Substitutions at the interface of a minibinder and an ABC transporter protein

A tyrosine on a loop of the target, beside a helical patch of leucine and phenylalanine side chains, marked the site studied here. The target was an ABC transporter ATP-binding protein from Pyrodictiaceae, possibly a single domain of it, and the binder was a 72-residue minibinder. All structures and binding effects were computed, and only experiments could confirm them.

Target sequence: MASRSLKTCVQVAEFARVFLLPSAESVVVENVWKSYGRGWVLQGVSFRLTSGSSLLIVGPNGCGKTTLLKIIAGLLRPTRGTVLIYGANPNTVEARKLFGIVLDHPILYRELTVEENLKLFASLYDVKDYDPNSDEIVEILGLRRWLKVKVGELSFGWRKRADIARAMIHRPKLLIVDEPLNGLDSNAAKTVSELLYSHVSENKGIVLAASPTEQFLLDWMECGKIVKGKLIIGDEA

Starting binder sequence: MASFSSISARSRRRVLKFLESDPLYDPGMTPEEELLLLFRIFKRNGGDDKLRLAIFDMVFGGDDELDEEERR

The two are predicted to dock like this:
């Protein structure tokens, strides 16, 4: 009887060693701290994401959501801690080809058309012979009719959808999306939510997102909250 | 986009030699024009990883962009 609990402990340690070694299938955030010199915006944030999972980080503006997303995307250096994306440093070309990032403002050249923007960024990811007219993401987002329109002539909602398409050109495993539904009408928000859901559920990808509040259209996502710089995932009632 | 005007000085130094060696480069170019020229150079050179990474940092605002006090 007592020896069975001892066996279980040893088995757990062996499972942890075996299953943790192929961490290349995950996003690993370890003990991430960030200060801008006036106190800690992030205080020891740790979590992991694997294929087919998602995380929506919720909290008021200024609480550290965007800071955390930027650190994970390799756009901001953490004060302490590490981030690995499928085993690679996010500041490397290898890691950047594995993720797409959408910030709270579209990263598109307003003087270029939608298709010109998409072709430009496709070259950055070595997507050979990229054709926006045959890109299924462009079709899903309803962008096909806008391909020859300058981005500066689009509404914010259409620019945001074009920016999502840009982030997905190289078919990343991980999507990092700041405020994915902000500025979208209800139909566009449903479209984007369904696209993100399909990325996780059908393509076994990962979605990491941030929003100031919980969103009904994103209730399928695992939820985490930033409280005083610490990330708390799931229900702790 | 206003984010192009906050390109990291480090990122720009990394690409300046590529820009200055191109016959289309003009020191009076806007940051957007420079970045479009960099994409052109990148495509012509068959995807140089050093240039690719510098372009990533310029487009998405690497470490230096998030120090907003000096960039205001």
């Amino acid at each position: 009887m007592a020896s069975r609990s001892l066996k279980t402990c040893v088995q757990v340690a062996e499972f942890a060693r075996v299953f943790l070694l192929p961490s290349a299938e995950s996003v690993v955030v370890e003990n991430v701290w960030k200060s801008y010199g006036r106190g800690w915006v992030l205080q020891g944030v740790s979590f992991r994401l694997t294929s087919g999972s998602s995380l929506l980080i919720v909290g008021p503006n200024g609480c550290g959501k965007t800071t955390l997303l930027k650190i994970i995307a390799g756009l901001l250096r953490p004060t302490r801690g590490t981030v690995l994306i499928y085993g690679a440093n996010p500041n490397t070309v290898e890691a950047r080809k594995l993720f797409g990032i959408v910030l709270d403002h579209p990263i598109l050249y307003r003087e270029l058309t939608v298709e010109e923007n998409l072709k430009l960024f496709a070259s950055l990811y070595d997507v050979k012979d990229y054709d926006p007219n045959s890109d299924e993401i462009v079709e899903i987002l309803g962008l096909r009719r806008w391909l020859k329109v300058k981005v500066g002539e689009l509404s914010f909602g259409w620019r945001k959808r074009a920016d999502i398409a840009r982030a997905m050109i190289h078919r990343p495993k991980l999507l990092i999306v700041d405020e994915p539904l902000n500025g979208l009408d209800s139909n566009a928000a449903k479209t984007v939510s369904e696209l993100l859901y399909s990325h996780v559920s059908e393509n076994k990808g990962i979605v990491l997102a941030a929003s100031p509040t919980e969103q009904f259209l994103l209730d399928w996502m695992e939820c985490g909250k930033i409280v005083k710089g610490k990330l708390i995932i799931g229900d702790e009632a | 986009m206003a984010s192009f005007s906050s390109i990291s000085a480090r990122s720009r130094r990394r690409v300046l030699k590529f820009l200055e060696s191109d016959p289309l480069y003009d020191p009076g170019m806007t940051p957007e024009e420079e970045l479009l020229l960099l994409f052109r150079i990148f495509k012509r050179n068959g995807g140089d990883d050093k240039l690719r990474l510098a372009i990533f940092d310029m487009v998405f605002g690497g470490d230096d962009e998030l120090d907003e006090e000096e960039r205001r």

In the starting design, which served as the first running best, binder helix 2 lay against that tyrosine, Y109, and against target L120, F121, S123 and L124. Binder helix 3 shared this patch and extended to target V93, R96 and their neighbours.

The first variant was I55W+F56R, in helix 3. Binder I55 had rested on target L124, and F56 on R96, L124 and Y125. With these substitutions, predicted affinity fell sharply. The variant could not be placed on the target with any confidence. A bulky tryptophan may have crowded the patch, or arginine may have brought a positive charge too near target R96, but the two effects could not be separated.

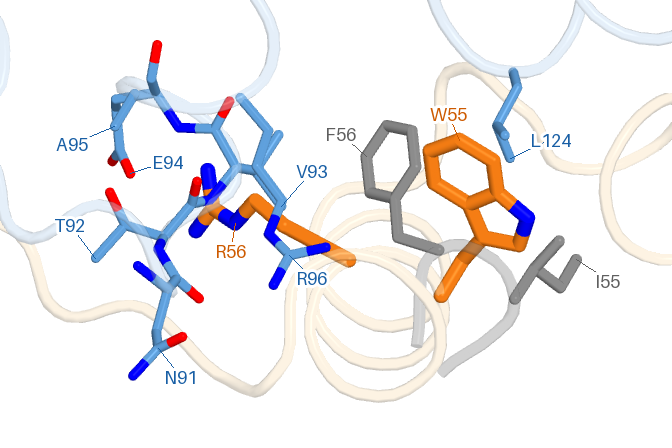
I55W+F56R laid onto the earlier pose near target V93, R96 and L124, with old side chains gray, new ones orange and target residues blue. Here and below, any dashes link polar atoms that lie close in one sampled model; the discussion ignores those that don't recur across predictions.

The next variant was F39L+L66Y. Binder F39 had touched target Y109, L120, F121 and L124, while L66, in helix 4, only grazed Y36. The binding prediction for the pair was a loss. L39 kept only L120, and Y66 lay against target R77. Binder L53 gained target N91, but L36, F42 and K43 in helix 2 lost their contacts. Leucine was perhaps too short to span the patch, although this variant alone could not assign the loss to either substitution.

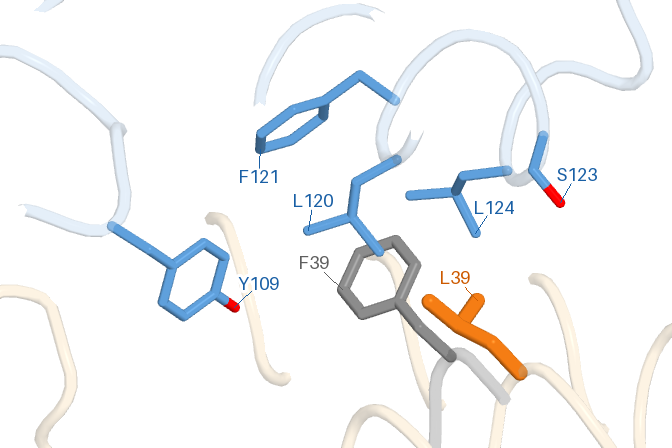
F39L with target Y109, L120, F121, S123 and L124.

S5P+D57N replaced a binder loop serine with no lasting contact and a helix 3 aspartate that formed a salt bridge with target R96. The binder was modified at both positions, and its predicted affinity held steady. N57 made a hydrogen bond to R96, P5 brushed target H105 and I107, and binder S3 met target R110. A neutral hydrogen-bonding group could apparently stand in for the charge, at least alongside P5.

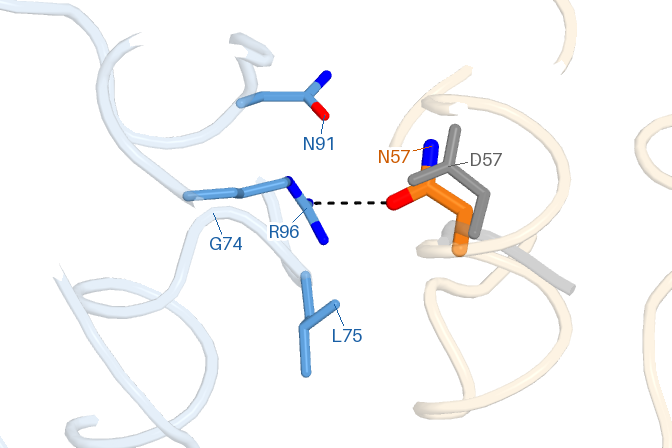
D57N with target G74, L75, N91 and R96.

D49E lengthened an acidic side chain in helix 3 that had sat against target V93. The computed effect was a looser hold on the target. E49 only skimmed V93, and the salt bridge between binder R52 and target D126 disappeared. Since the charge was unchanged, the extra methylene probably fitted less well beside the valine.

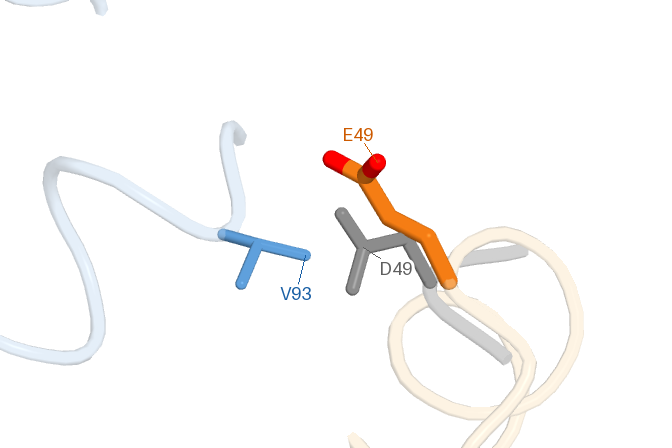
D49E with target V93.

L66Y was then made alone, replacing the leucine that grazed target Y36. Against the running best, the predicted outcome was a wash. Y66 found no stable partner. Because the tyrosine was neutral by itself, F39L became the likelier cause of the earlier loss with F39L+L66Y.

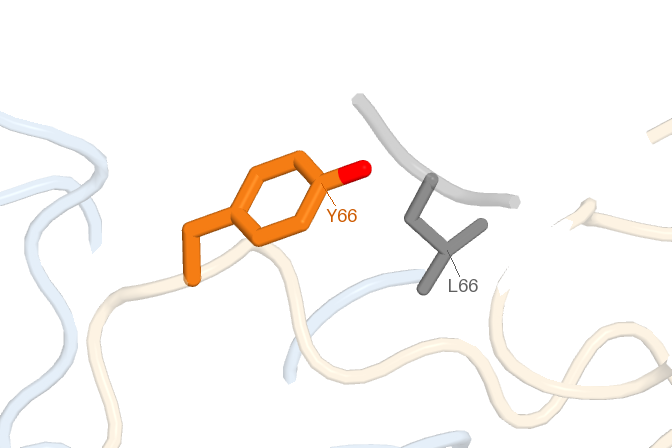
L66Y, with the old binder laid onto the new pose and no target residue near enough to draw.

N45D put a negative charge at a helix 2 position that had no regular contact with the target. With N45D, modelled affinity stayed about where it was. D45 was no more engaged than the asparagine, although binder E70 now touched target Y36. The position seemed too far from the target for its charge to matter.

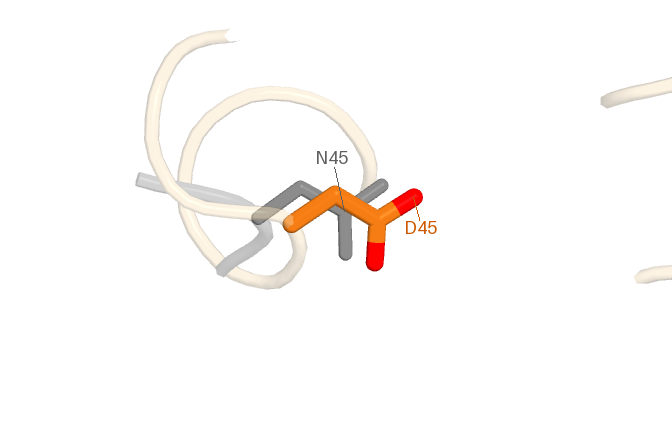
N45D, with no target residue near enough to draw.

E69R reversed the charge of a helix 4 residue that also lacked a steady partner. The binding prediction was essentially no change. R69 formed no lasting contact either, which suggested that both side chains mostly faced solvent.

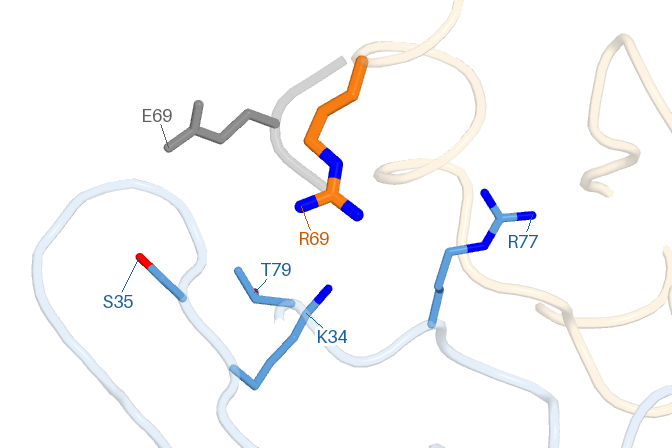
E69R near target K34, S35, R77 and T79, with the old binder laid onto the new pose.

L53E replaced a helix 3 leucine that leaned on target R96. Once the binder carried this substitution, its predicted affinity fell. E53 lay against target V93 and formed no salt bridge with R96, while binder D49 lost V93 and binder F60 lost target R166. An arginine offers a nonpolar stalk as well as a charged tip, and leucine had probably been using the stalk. A nearby positive residue was therefore not enough to favor an acid.

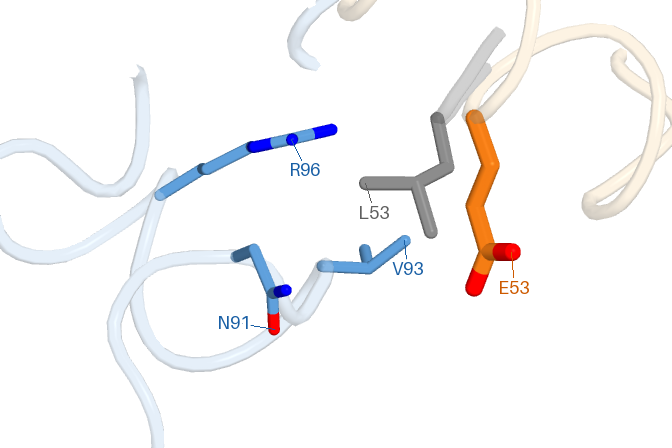
L53E with target N91, V93 and R96.

E32D+F42L reduced two helix 2 side chains, of which E32 had touched target Y109 and F42 target L124. The expected hold on the target was neither tighter nor looser. Both new residues kept those partners. Binder F39 lost Y109 and K43 lost S123, while R52 exchanged its salt bridge with target D126 for a hydrogen bond to the S123 backbone. Neither the ring at position 42 nor that salt bridge appeared essential.

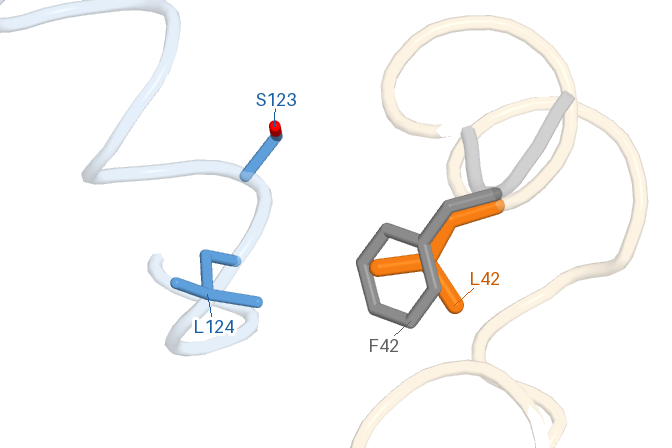
F42L with target S123 and L124.

L35I+F39M changed two residues a turn apart on helix 2. Binder L35 had rested on target Y109, and F39 on Y109, L120, F121 and L124. Compared with the running best, the predicted outcome was a gain, and both substitutions were carried forward. M39 retained all of the phenylalanine's partners, whereas I35 only brushed Y109. Binder L53 gained target N91, F4 left Y109, and R52 lost its salt bridge with D126. Long, unbranched methionine may have reached farther than leucine and settled more easily than a rigid ring, though this variant did not divide the credit.

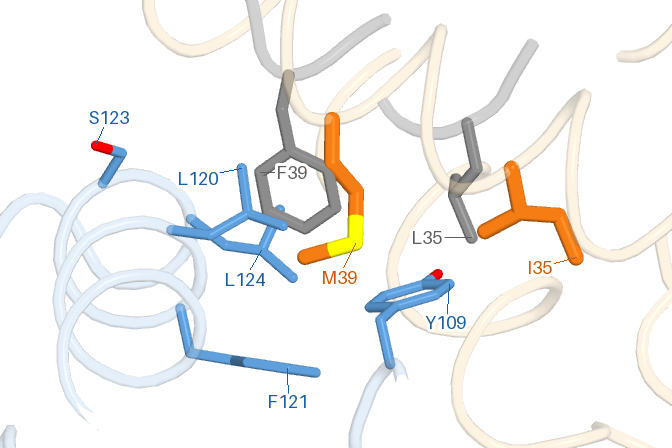
L35I+F39M with target Y109, L120, F121, S123 and L124.

L36A trimmed a helix 2 leucine that lay against target Y109. With L36A, computed affinity remained about the same, and the leucine was retained. A36 had no steady contact, the binder shifted on the target, and binder F42 came away from L124. The leucine's contact with Y109 seemed to contribute little at this stage.

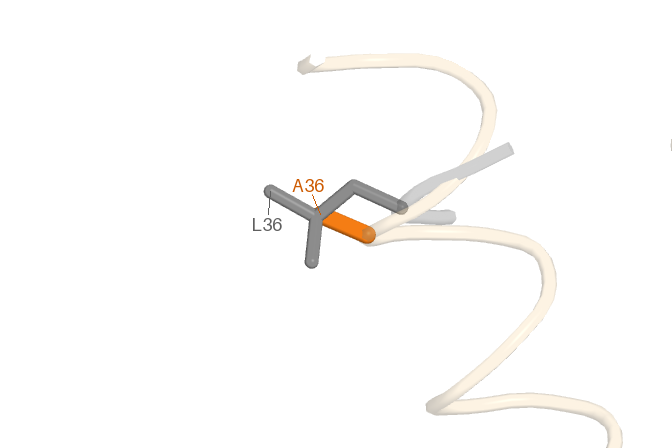
L36A, with the old binder laid onto the new pose and no target residue near enough to draw.

D63I replaced a helix 4 aspartate that, in the running best, made a salt bridge with target K70 and a backbone-to-backbone hydrogen bond with target L75. The binding prediction was a gain, and D63I joined the running best. I63 itself had no lasting contact. The binder moved, however, so that E32 formed a hydrogen bond to the backbone of target R110 and F42 left L124. Releasing the helix 4 attachment may have let helix 2 sit better against the Y109 loop, which would make the benefit indirect.

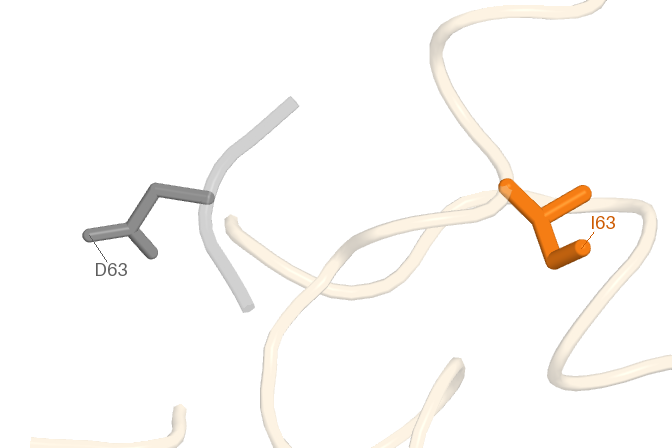
D63I, with the old binder laid onto the new pose and no target residue near enough to draw.

I35L restored the original leucine where isoleucine now touched target Y109 and L120. With the binder modified in this way, its predicted affinity fell. L35 reached the same residues, but the pose shifted. Binder P31 lost Y109, E32 lost its hydrogen bonds to the backbone of target R110 and E111, and I63 met target L75. Isoleucine branches closer to the backbone than leucine does, and that shape probably helped align helix 2 with the loop.

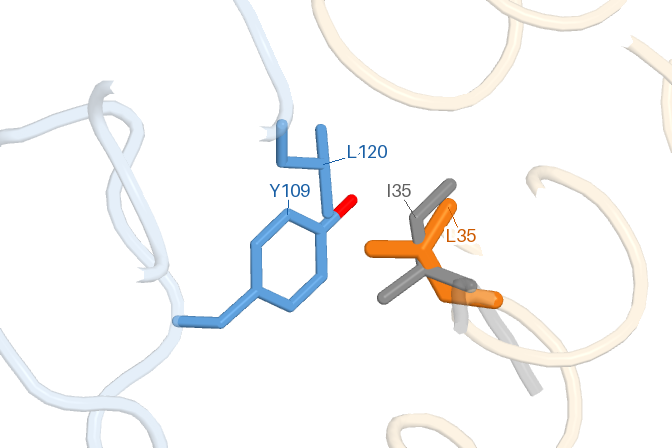
I35L with target Y109 and L120.

E65D+L66Y altered adjacent helix 4 residues, neither of which had a stable contact in the running best. The modelled effect on the binder's hold was negligible. D65 formed a salt bridge with target K34 and lay against R77, while Y66 remained free. An exposed ion pair often gains little over contact with water, which could explain why the new bridge brought no benefit.

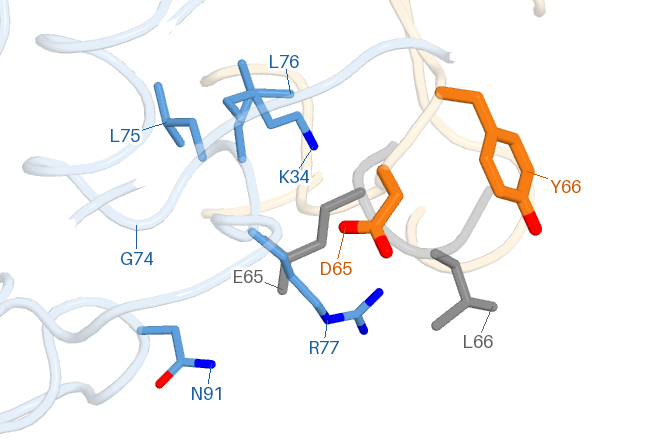
E65D+L66Y with target K34, L75, L76 and R77.

L66Y was next made alone in the current running best, where the leucine had no steady partner. Relative to that design, the predicted outcome was a wash. Y66 again stayed unengaged, although the pose shifted and binder F42 returned to target L124. The target seemed to offer no useful pocket for a ring here.

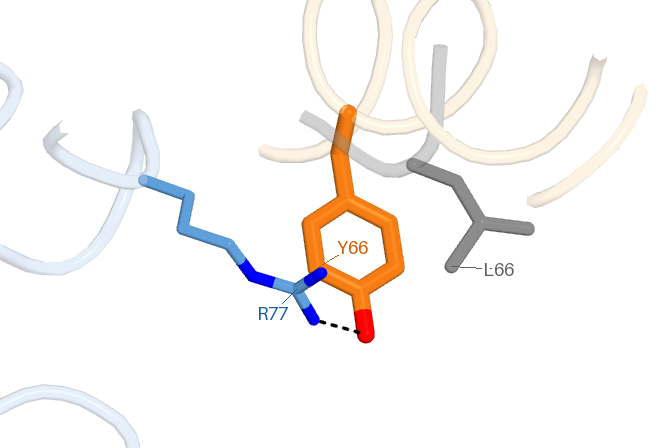
L66Y with target R77.

M39F put phenylalanine back where methionine now touched target L120, S123 and L124. With M39F, predicted affinity fell steeply. F39 kept L120 and L124, binder F42 and R52 gained L124, and R52 recovered its salt bridge with D126. At the other end of helix 2, however, P31 lost target Y109, and E32 lost both L112 and its hydrogen bond to the R110 backbone. The rigid ring probably kept this helix from seating against the loop, and the added contacts did not compensate.

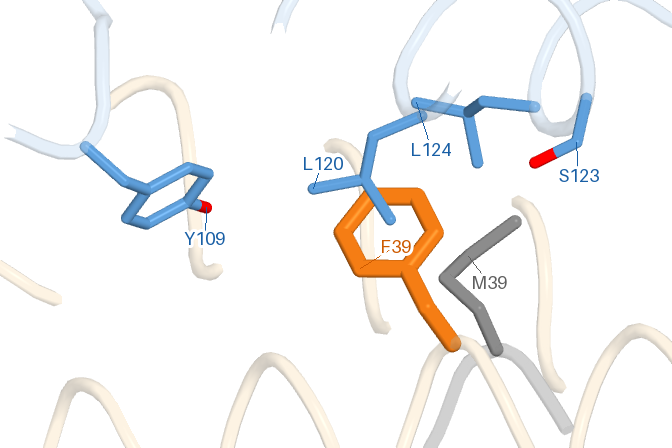
M39F with target Y109, L120, S123 and L124.

F4L changed a residue in the binder's N-terminal loop that no longer had a regular contact with the target. The binding prediction was no appreciable change. L4 made no lasting contact either, consistent with this loop lying outside the working interface.

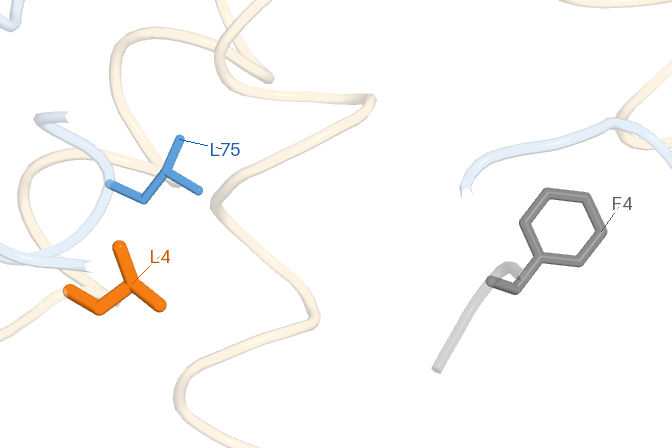
F4L near target L75, with the old binder laid onto the new pose.

S5P replaced the neighbouring serine, which likewise had no stable partner. The binder took the proline, and its computed affinity held steady. The pose shifted, but P5 did not engage the target. Restricting the backbone here appeared to offer nothing, in line with the earlier variant containing S5P.

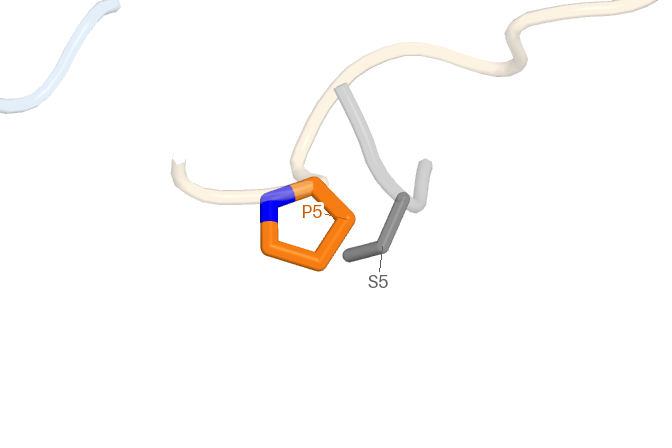
S5P, with the old binder laid onto the new pose and no target residue near enough to draw.

The best design overall was L35I+F39M+D63I, which was predicted to bind far better than the starting design and had a confidently modelled interface.

Final binder sequence: MASFSSISARSRRRVLKFLESDPLYDPGMTPEEEILLLMRIFKRNGGDDKLRLAIFDMVFGGIDELDEEERR

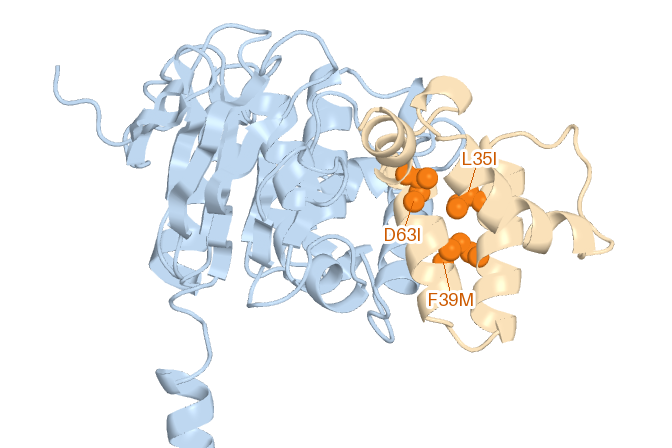
The whole final complex, with the target pale blue, the binder pale orange and the side chains of L35I+F39M+D63I as orange spheres.

The predictions favored a binder whose helix 2 covered the target's L120 and L124 patch while staying close to the Y109 loop. Flexible methionine suited binder position 39 better than phenylalanine, and leucine appeared unfavorable there. Isoleucine suited position 35 better than leucine. In this arrangement binder P31 met Y109, and E32 formed hydrogen bonds to the backbone of target R110 and E111. At binder position 63, an unengaged isoleucine was preferred to an aspartate paired with target K70.

On helix 3, the predictions favored short aspartate over glutamate at position 49, beside target V93, and nonpolar leucine over glutamate at position 53, against V93 and R96. They also favored keeping hydrophobic I55 and F56 on target L124, while position 57 accepted either an acid or an amide facing R96. Binder V59 on target F121, and F60 on L75, I101 and I107, completed the nonpolar surface but were never varied. Substitutions at binder positions 4, 5, 45, 65, 66 and 69 offered no predicted gain. The changes to avoid were added bulk and positive charge together at 55 and 56, glutamate at 49 or 53, and side chains at 35 or 39 that drew helix 2 away from the Y109 loop.